Biochemist: Which surface of the target does the binder cover?

Structural biologist: A patch of helices and adjoining loops on a SpoU-type tRNA/rRNA methyltransferase domain-containing protein from candidate-phyla bacteria. Two helices of the 68-residue minibinder lie across its hydrophobic and polar side chains. Every structure and outcome here is computed, and none is measured.

Biochemist: The target sequence is: MHSLHFVAVNIRSAHNVGSLFRTADALGVAKIWLTGYTPTPEHAQVKKTALGAETSVPWEHVTDPIECLERLRRDGVRLVALEKADRSTDLADYVPVFPIALVLGNEVDGLTTMQIARCDEVVSIRQHGKKESLNVTIAAAIAAWGILNR

The starting binder, our first reference, is: MASRAEVLRILLDVFRDIVERARRGEDVDFGYVEEWYESIISVFGDAEDEEERELIRELRELWREFLR

A model of the two together, with the target as the first chain:
């Protein structure tokens, strides 16, 4: 049995968080960690967007993203940043080692250098069009599928 | 285990709800709807089978209706 978590680091949009819950529920993601200023299901807009998925997918809020990452690492969870970076591996070439936490960054700034440095691996999604970056929820869904569908 | 078409279906279902809320005048702006559309197209626009082609056709129709 393989286990995949999402770690949302300072995600700004309640719509993205609610949609993240829906995709997590549908794909069998085991837990969502909502860190920093990421809104939680206590926020009305998250509930409205999640459409009940917030009651199906376990979640926990952790104020400090780095503390969350260190806690997961201490528990033996492999930290995989979903980000374009110098050391990133294309998702198509990535070979997962479970359990995994997929670390998702802010819509505007992504993950900081310090946050990426705390991750064991960095994975990016190849794009076909002109778009420079994917919506974080869509990127998470694609990555989760690729990791879980192996 | 989800197939590629199943992932696309999940994303399309979410997109449909986003469009619906935007049309109702909820706090969802044009840029957010466009971001979702362009993100899905950028990954799934080169459909790999008939099911994906049908889902992409529906996605494009929702987008066109939203633009009206």
């Amino acid at each position: 049995m393989h286990s995949l978590h999402f770690v949302a680091v300072n995600i700004r949009s309640a719509h993205n968080v609610g949609s993240l819950f829906r995709t997590a529920d549908a794909l069998g993601v085991a837990k969502i960690w909502l860190t920093g200023y990421t809104p939680t299901p206590e926020h009305a807009q998250v509930k409205k967007t999640a459409l009940g998925a917030e009651t199906s997918v376990p979640w926990e809020h952790v104020t400090d993203p780095i503390e969350c990452l260190e806690r997961l690492r201490r528990d033996g969870v492999r930290l995989v940043a979903l980000e374009k970076a110098d050391r990133s591996t294309d998702l198509a070439d990535y070979v997962p080692v479970f359990p995994i936490a997929l670390v998702l960054g802010n819509e505007v700034d992504g993950l900081t250098t310090m946050q990426i440095a705390r991750c064991d691996e960095v994975v990016s999604i190849r794009q076909h069009g002109k778009k420079e970056s994917l919506n974080v929820t869509i990127a998470a869904a694609i990555a989760a599928w690729g990791i879980l569908n192996r | 285990m989800a197939s590629r078409a199943e992932v696309l279906r999940i994303l399309l279902d979410v997109f449909r709800d986003i469009v619906e809320r935007a049309r109702r005048g909820e706090d969802v702006d044009f840029g957010y709807v466009e971001e979702w559309y362009e993100s899905i197209i950028s990954v799934f626009g080169d459909a790999e089978d008939e099911e994906e082609r049908e889902l992409i056709r529906e996605l494009r129709e929702l987008w066109r209706e939203f633009l009206r």

Would changing the binder's methionine 1 to asparagine and glutamate 35 to methionine help or hurt the interaction?

Structural biologist: Hurt, badly, in the prediction. In the reference, Met1 rests on target Asn149 and Glu35 hydrogen-bonds to target Asn135. Methionine is a poor substitute for that polar partner, but the mutant has no reliable placement, so the cause is uncertain.

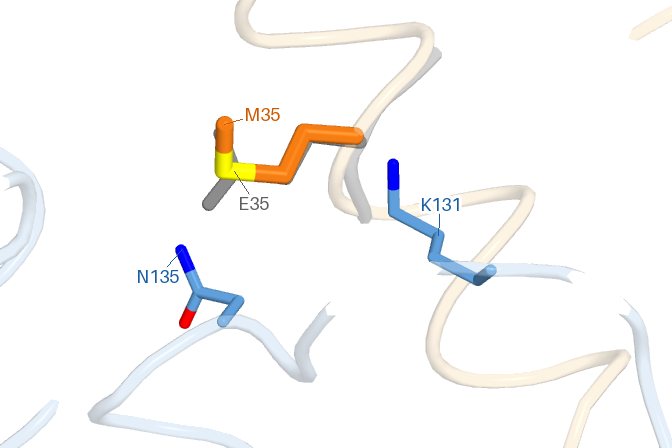
Glutamate 35 to methionine beside target Lys131 and Asn135, with the old side chain gray, the new one orange and target residues blue. Dashes in these pictures mark polar contacts in a single prediction; a bond that most other predictions lack is treated as absent in the text.

Biochemist: Is valine 14 to glutamine, with tryptophan 36 to isoleucine, harmful or helpful?

Structural biologist: Very helpful, the prediction says, and this becomes the reference. Gln14 keeps valine's contact with target Arg22, reaches Ser19 and hydrogen-bonds to Thr23. Trp36 lies against target Ser19, Asn135, Thr137 and Ile138, whereas Ile36 retains only Asn135. Removing the large ring may make room for glutamine among the target's hydroxyl groups, but neither replacement can be credited alone.

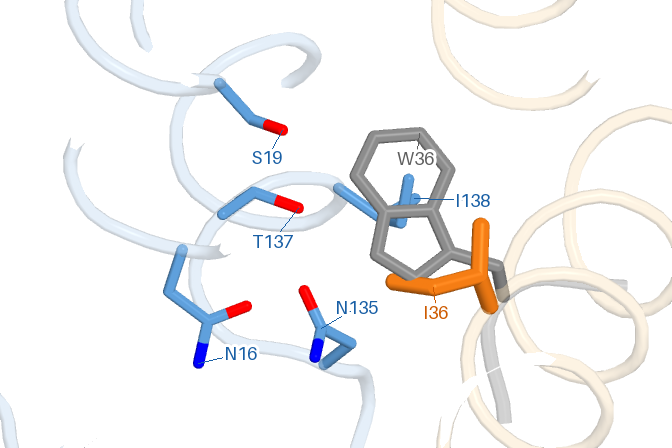
Tryptophan 36 to isoleucine, with target Ser19, Asn135, Thr137 and Ile138.

Biochemist: Can a mutant with arginine 4 to isoleucine and isoleucine 36 to threonine out-bind the reference?

Structural biologist: No, it is predicted to fall far short. Ile4 still meets target Trp145, but Thr36 leaves target Asn135 and only grazes Ile138. Despite some gains elsewhere, binder Asp27 and Val28 both lose target His15, suggesting that the binder sits differently.

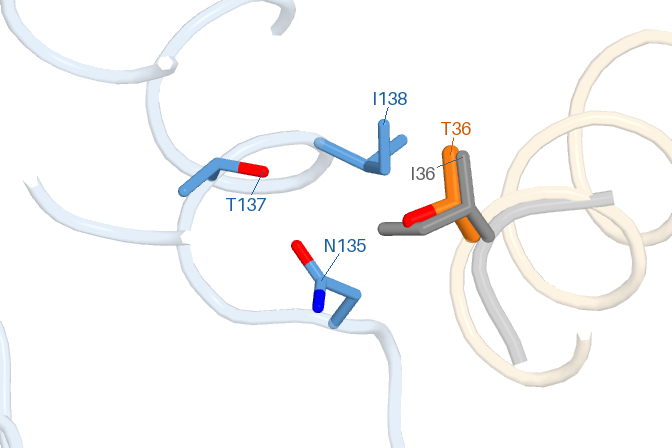
Isoleucine 36 to threonine, with target Asn135, Thr137 and Ile138.

Biochemist: Would arginine 4 to lysine and serine 39 to threonine help or hurt?

Structural biologist: Hurt, by a wide computed margin, with no dependable bound structure. Ser39 sits against target Leu134 and Ile138 and hydrogen-bonds to the Asn135 backbone. Threonine's extra methyl might fit poorly there, though lysine could also be a poorer partner for target Trp145.

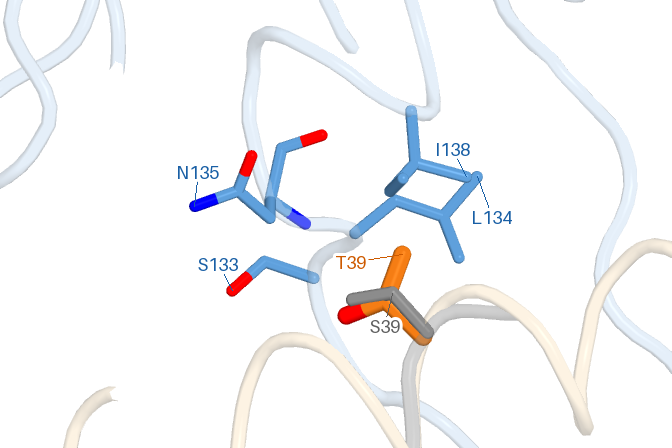
Serine 39 to threonine, overlaid on the reference pose, with target Leu134, Asn135 and Ile138.

Biochemist: Is leucine 11 to tyrosine, with aspartate 27 to tyrosine, harmful or helpful?

Structural biologist: Very harmful, apparently, as the prediction finds no convincing pose. Leu11 nestles against target Ile138 and Ala141, where tyrosine may be too bulky. Asp27's backbone bonds to target His15, so disturbing that binder loop could also contribute.

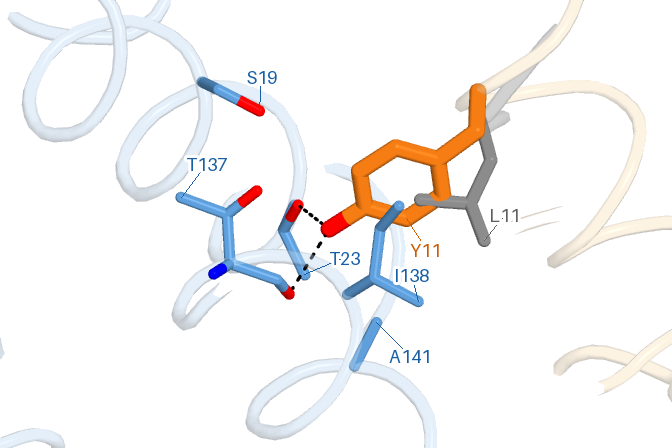
Leucine 11 to tyrosine, with target Thr23, Ile138 and Ala141.

Biochemist: Can a mutant combining isoleucine 18 to methionine, glutamate 35 to alanine, isoleucine 36 to phenylalanine and isoleucine 40 to valine beat the reference?

Structural biologist: No, it falls far behind in the modelling and cannot be placed with confidence. In the reference, Glu35 and Ile36 meet target Asn135, Ile40 meets target Ile138, and Ile18 has no steady partner. Alanine cannot supply glutamate's hydrogen bond, but that is only one possible cause.

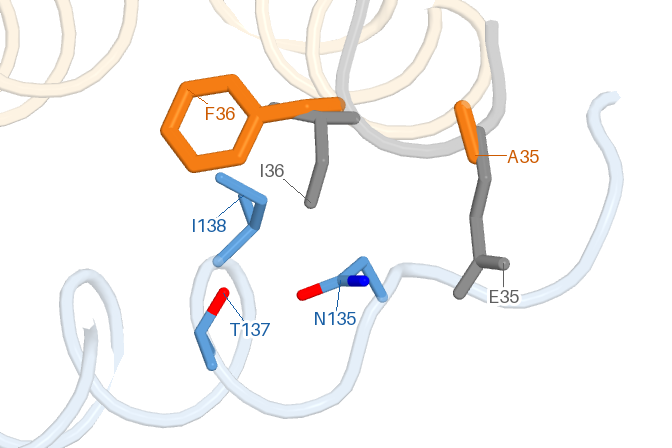
Isoleucine 36 to phenylalanine and glutamate 35 to alanine, with target Asn135, Thr137 and Ile138.

Biochemist: Would aspartate 13 to asparagine and isoleucine 40 to glutamate help or hurt?

Structural biologist: Hurt severely, by prediction, leaving the pose unsettled. Asp13 only brushes target Arg22, while Ile40 lies against target Ile138. Putting a charge into that hydrophobic contact seems the likelier problem.

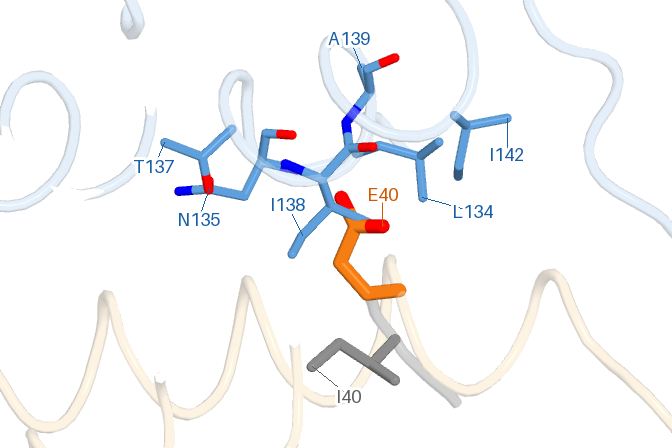
Isoleucine 40 to glutamate, overlaid on the reference pose, with target Leu134, Ile138 and Ile142.

Biochemist: Is methionine 1 to histidine, with alanine 2 to tyrosine, harmful or helpful?

Structural biologist: Helpful, as modelled, and both join the reference. His1 adds hydrogen bonds to target Asn149, which methionine simply touches. Tyr2 keeps alanine's backbone bond to target Trp145 and adds one to Asn149, while its side chain reaches target Leu27 and bonds to the Ala26 backbone. Together they probably anchor the binder's N-terminus better.

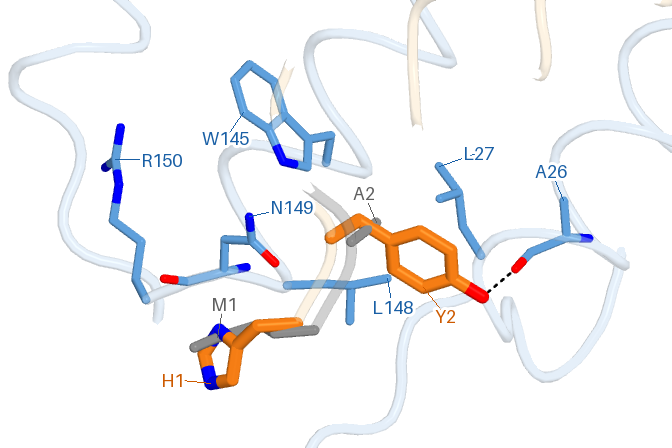
Alanine 2 to tyrosine and methionine 1 to histidine, with target Ala26, Leu27, Trp145 and Asn149.

Biochemist: Can a mutant with tyrosine 32 to threonine and serine 39 to glutamate out-bind that reference?

Structural biologist: No, its predicted binding is far poorer, with no trustworthy pose. Tyr32 lies on target His15 and Asn16 and hydrogen-bonds to the latter, a reach threonine probably lacks. Glutamate also brings bulk and charge beside target Leu134 and Ile138.

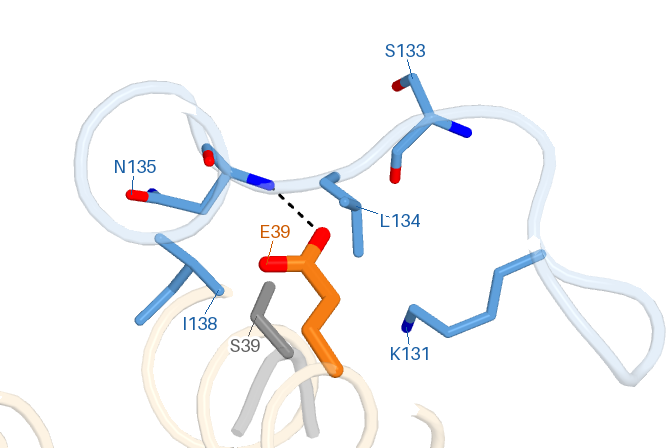
Serine 39 to glutamate, with target Lys131, Leu134, Asn135 and Ile138.

Biochemist: Would leucine 11 to isoleucine and serine 39 to alanine help or hurt?

Structural biologist: Hurt greatly, according to the prediction, which settles on no clear arrangement. Alanine lacks the hydroxyl for bonding to the target's Asn135 backbone, and isoleucine's different branching may fit target Ile138 and Ala141 less well. Either could be responsible.

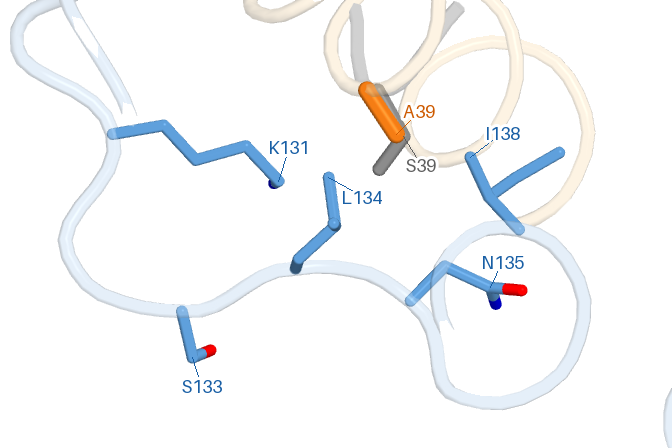
Serine 39 to alanine, with target Leu134, Asn135 and Ile138.

Biochemist: Is it harmful or helpful to change arginine 4 to tyrosine, valine 28 to isoleucine, serine 39 to glutamate and valine 43 to leucine?

Structural biologist: Harmful, the modelling suggests. Tyr4 stays on target Trp145, and Glu39 keeps the bond to target Asn135 while adding a salt bridge to Lys131, so a larger residue can fit there. But Ile28 hardly reaches target His15, Leu43 loses target Ile142, and binder Tyr2 loses target Ala26 and Leu27. Those losses may outweigh the gains.

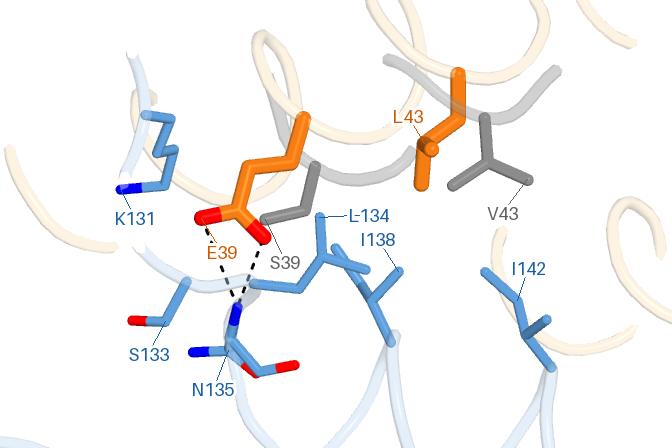
Serine 39 to glutamate and valine 43 to leucine, with target Lys131, Leu134, Asn135 and Ile142.

Biochemist: Can a mutant with tyrosine 2 to isoleucine, serine 3 to threonine, serine 42 to glutamate and valine 43 to phenylalanine out-bind the reference?

Structural biologist: Yes, it is predicted to, and all four carry forward. Ile2 gives up the bond to target Ala26 but keeps its own backbone bonds and lies against target Leu27 and Trp145. Thr3, like serine, only skims that tryptophan. Where Ser42 makes glancing contact, Glu42 stretches along target Gln127, Gly129, Lys131 and Leu134, bonding to the Gly129 backbone. Phe43 trades target Leu134 for Ile125 and keeps Ile142, which binder Phe44 now also touches. Fuller coverage of this region plausibly helps, though no replacement is isolated.

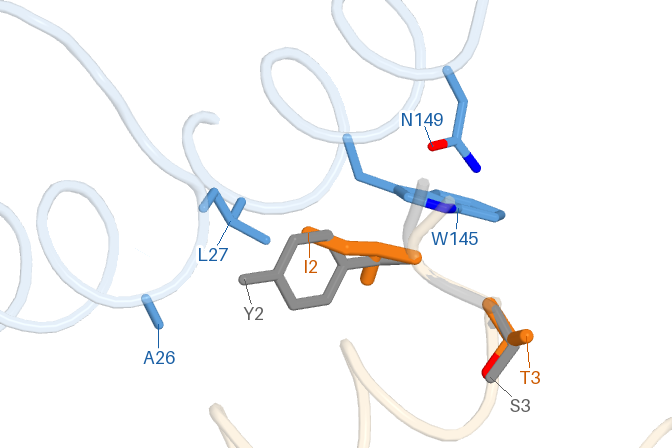
Tyrosine 2 to isoleucine and serine 3 to threonine, with target Leu27, Trp145 and Asn149.

Biochemist: Would glutamine 14 to isoleucine, tyrosine 32 to lysine, glutamate 42 to glutamine and arginine 68 to glutamine help or hurt?

Structural biologist: Hurt, and the computed drop is large. Ile14 loses target Arg22 and Thr23, Lys32 loses target Asn16, and Gln42 retains only target Leu134. Binder position 68 has no steady contact either way. Losing hydrogen bonds along both binder helices is a likely explanation.

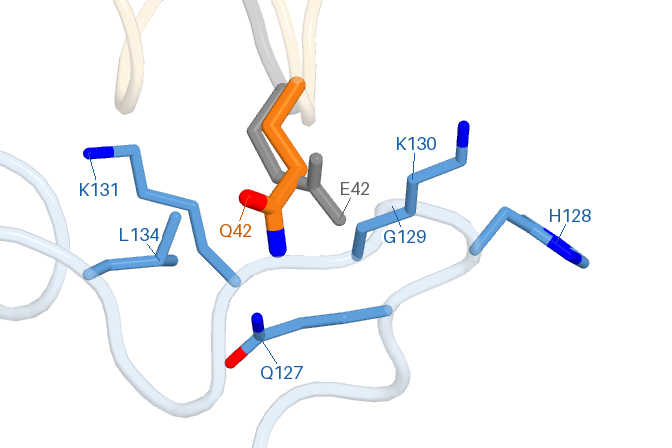
Glutamate 42 to glutamine, with target Gln127, Gly129, Lys131 and Leu134.

Biochemist: Is glutamate 26 to glutamine, with aspartate 27 to glycine, harmful or helpful?

Structural biologist: Neither, apparently: predicted binding is about level, so the reference stays. Position 26 swaps a faint touch on target Lys48 for one on Gln45. Gly27 preserves the bond to target His15, presumably because it needs only the binder's backbone.

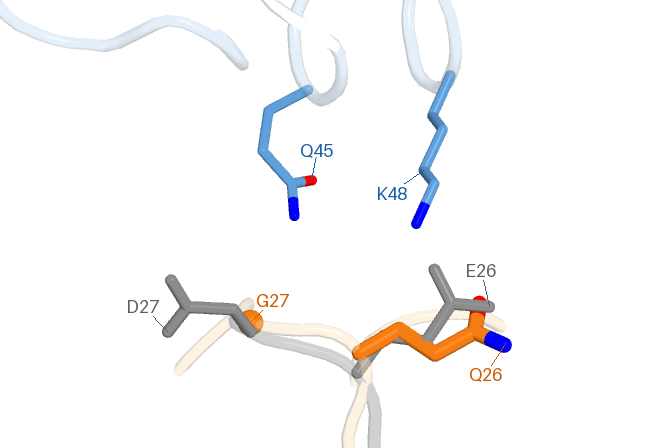
Aspartate 27 to glycine and glutamate 26 to glutamine, with target Gln45 and Lys48.

Biochemist: Can a mutant with arginine 4 to glutamine and glutamine 14 to arginine surpass the reference?

Structural biologist: No, it is expected to bind far less well. Gln4 still touches target Trp145. Arg14 bonds to target Thr23 and Thr137 but leaves Arg22, while binder Leu11 and Ile18 lose target Ala141 and His15, respectively. A long cation near the target's arginine may be unfavorable, although losing binder Arg4 could matter too.

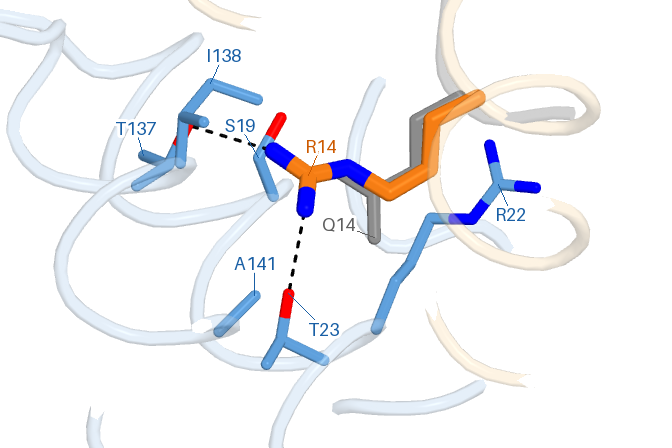
Glutamine 14 to arginine, with target Ser19, Arg22, Thr23 and Thr137.

Biochemist: Would glutamate 35 to aspartate and aspartate 46 to proline help or hurt?

Structural biologist: Neither, really, in the prediction, and the reference stands. Asp35 keeps the hydrogen bond to target Asn135, and both it and binder Glu38 form salt bridges with target Lys131. Binder position 46 has no steady partner before or after. The contacts don't explain why the added bridges bring no gain.

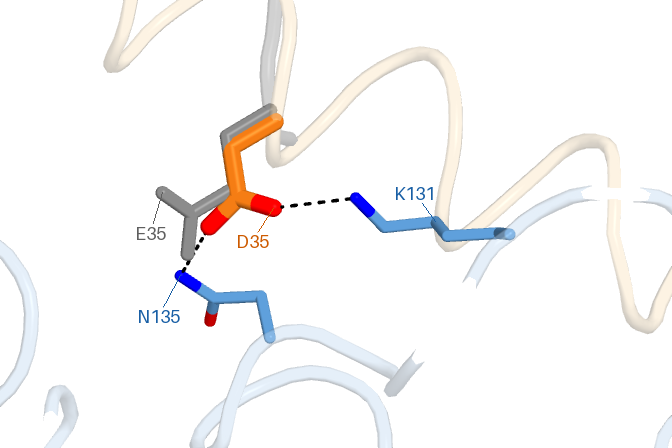
Glutamate 35 to aspartate, with target Lys131 and Asn135.

Biochemist: Is pairing aspartate 27 to glycine with glutamate 35 to aspartate harmful or helpful?

Structural biologist: Neither, as computed, so they are not kept. The bonds to target His15 and Asn135 persist, and the bridges to target Lys131 reappear. Both positions seem to accept replacements that preserve their hydrogen bonds.

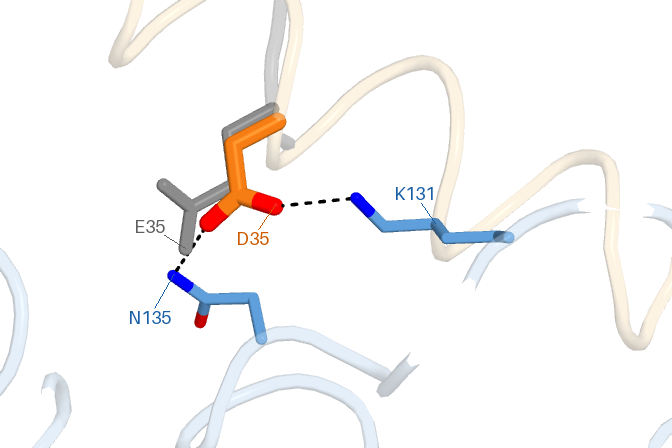
Glutamate 35 to aspartate in this mutant, beside target Lys131 and Asn135.

Biochemist: Which design comes out best overall?

Structural biologist: The one carrying His1, Ile2, Thr3, Gln14, Ile36, Glu42 and Phe43, which is predicted to bind far better than the start, with a confidently modelled interface.

Its sequence is: HITRAEVLRILLDQFRDIVERARRGEDVDFGYVEEIYESIIEFFGDAEDEEERELIRELRELWREFLR

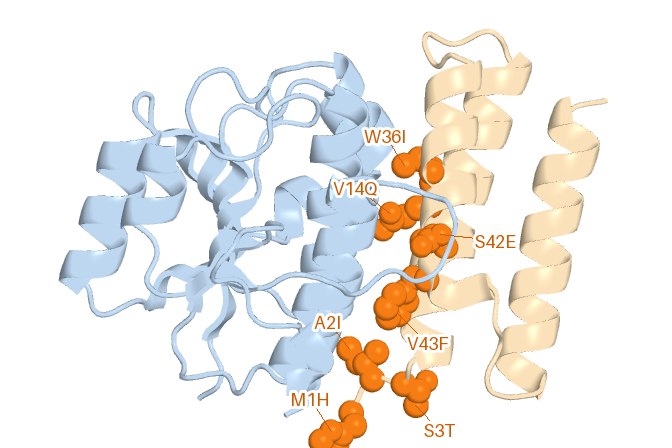
The whole final complex, with the target pale blue, the binder pale orange and side chains that differ from the start as orange spheres.

Biochemist: So what does this target want from a binder?

Structural biologist: The predictions favor hydrophobic side chains at binder positions 2, 7, 10, 11, 40, 43 and 44, covering target Leu27, Ile125, Ile138, Ala141, Ile142 and Trp145. Around these they favor polar partners: binder Gln14 for target Thr23, with isoleucine at binder position 36; binder Asp17 for target Arg22; binder Tyr32 for target Asn16; an acid at binder position 35 and serine at 39 for target Asn135; and binder Glu42 along the target's Gly129 loop. Backbone bonds from binder positions 2 and 27 can survive a change of side chain.

They disfavor mutants that put charge at binder position 40, reshape Leu11, remove the acid at 35, or replace Arg4, Gln14, Tyr32 or Ser39. Those replacements all come alongside others, so each warning is an inference from the combination.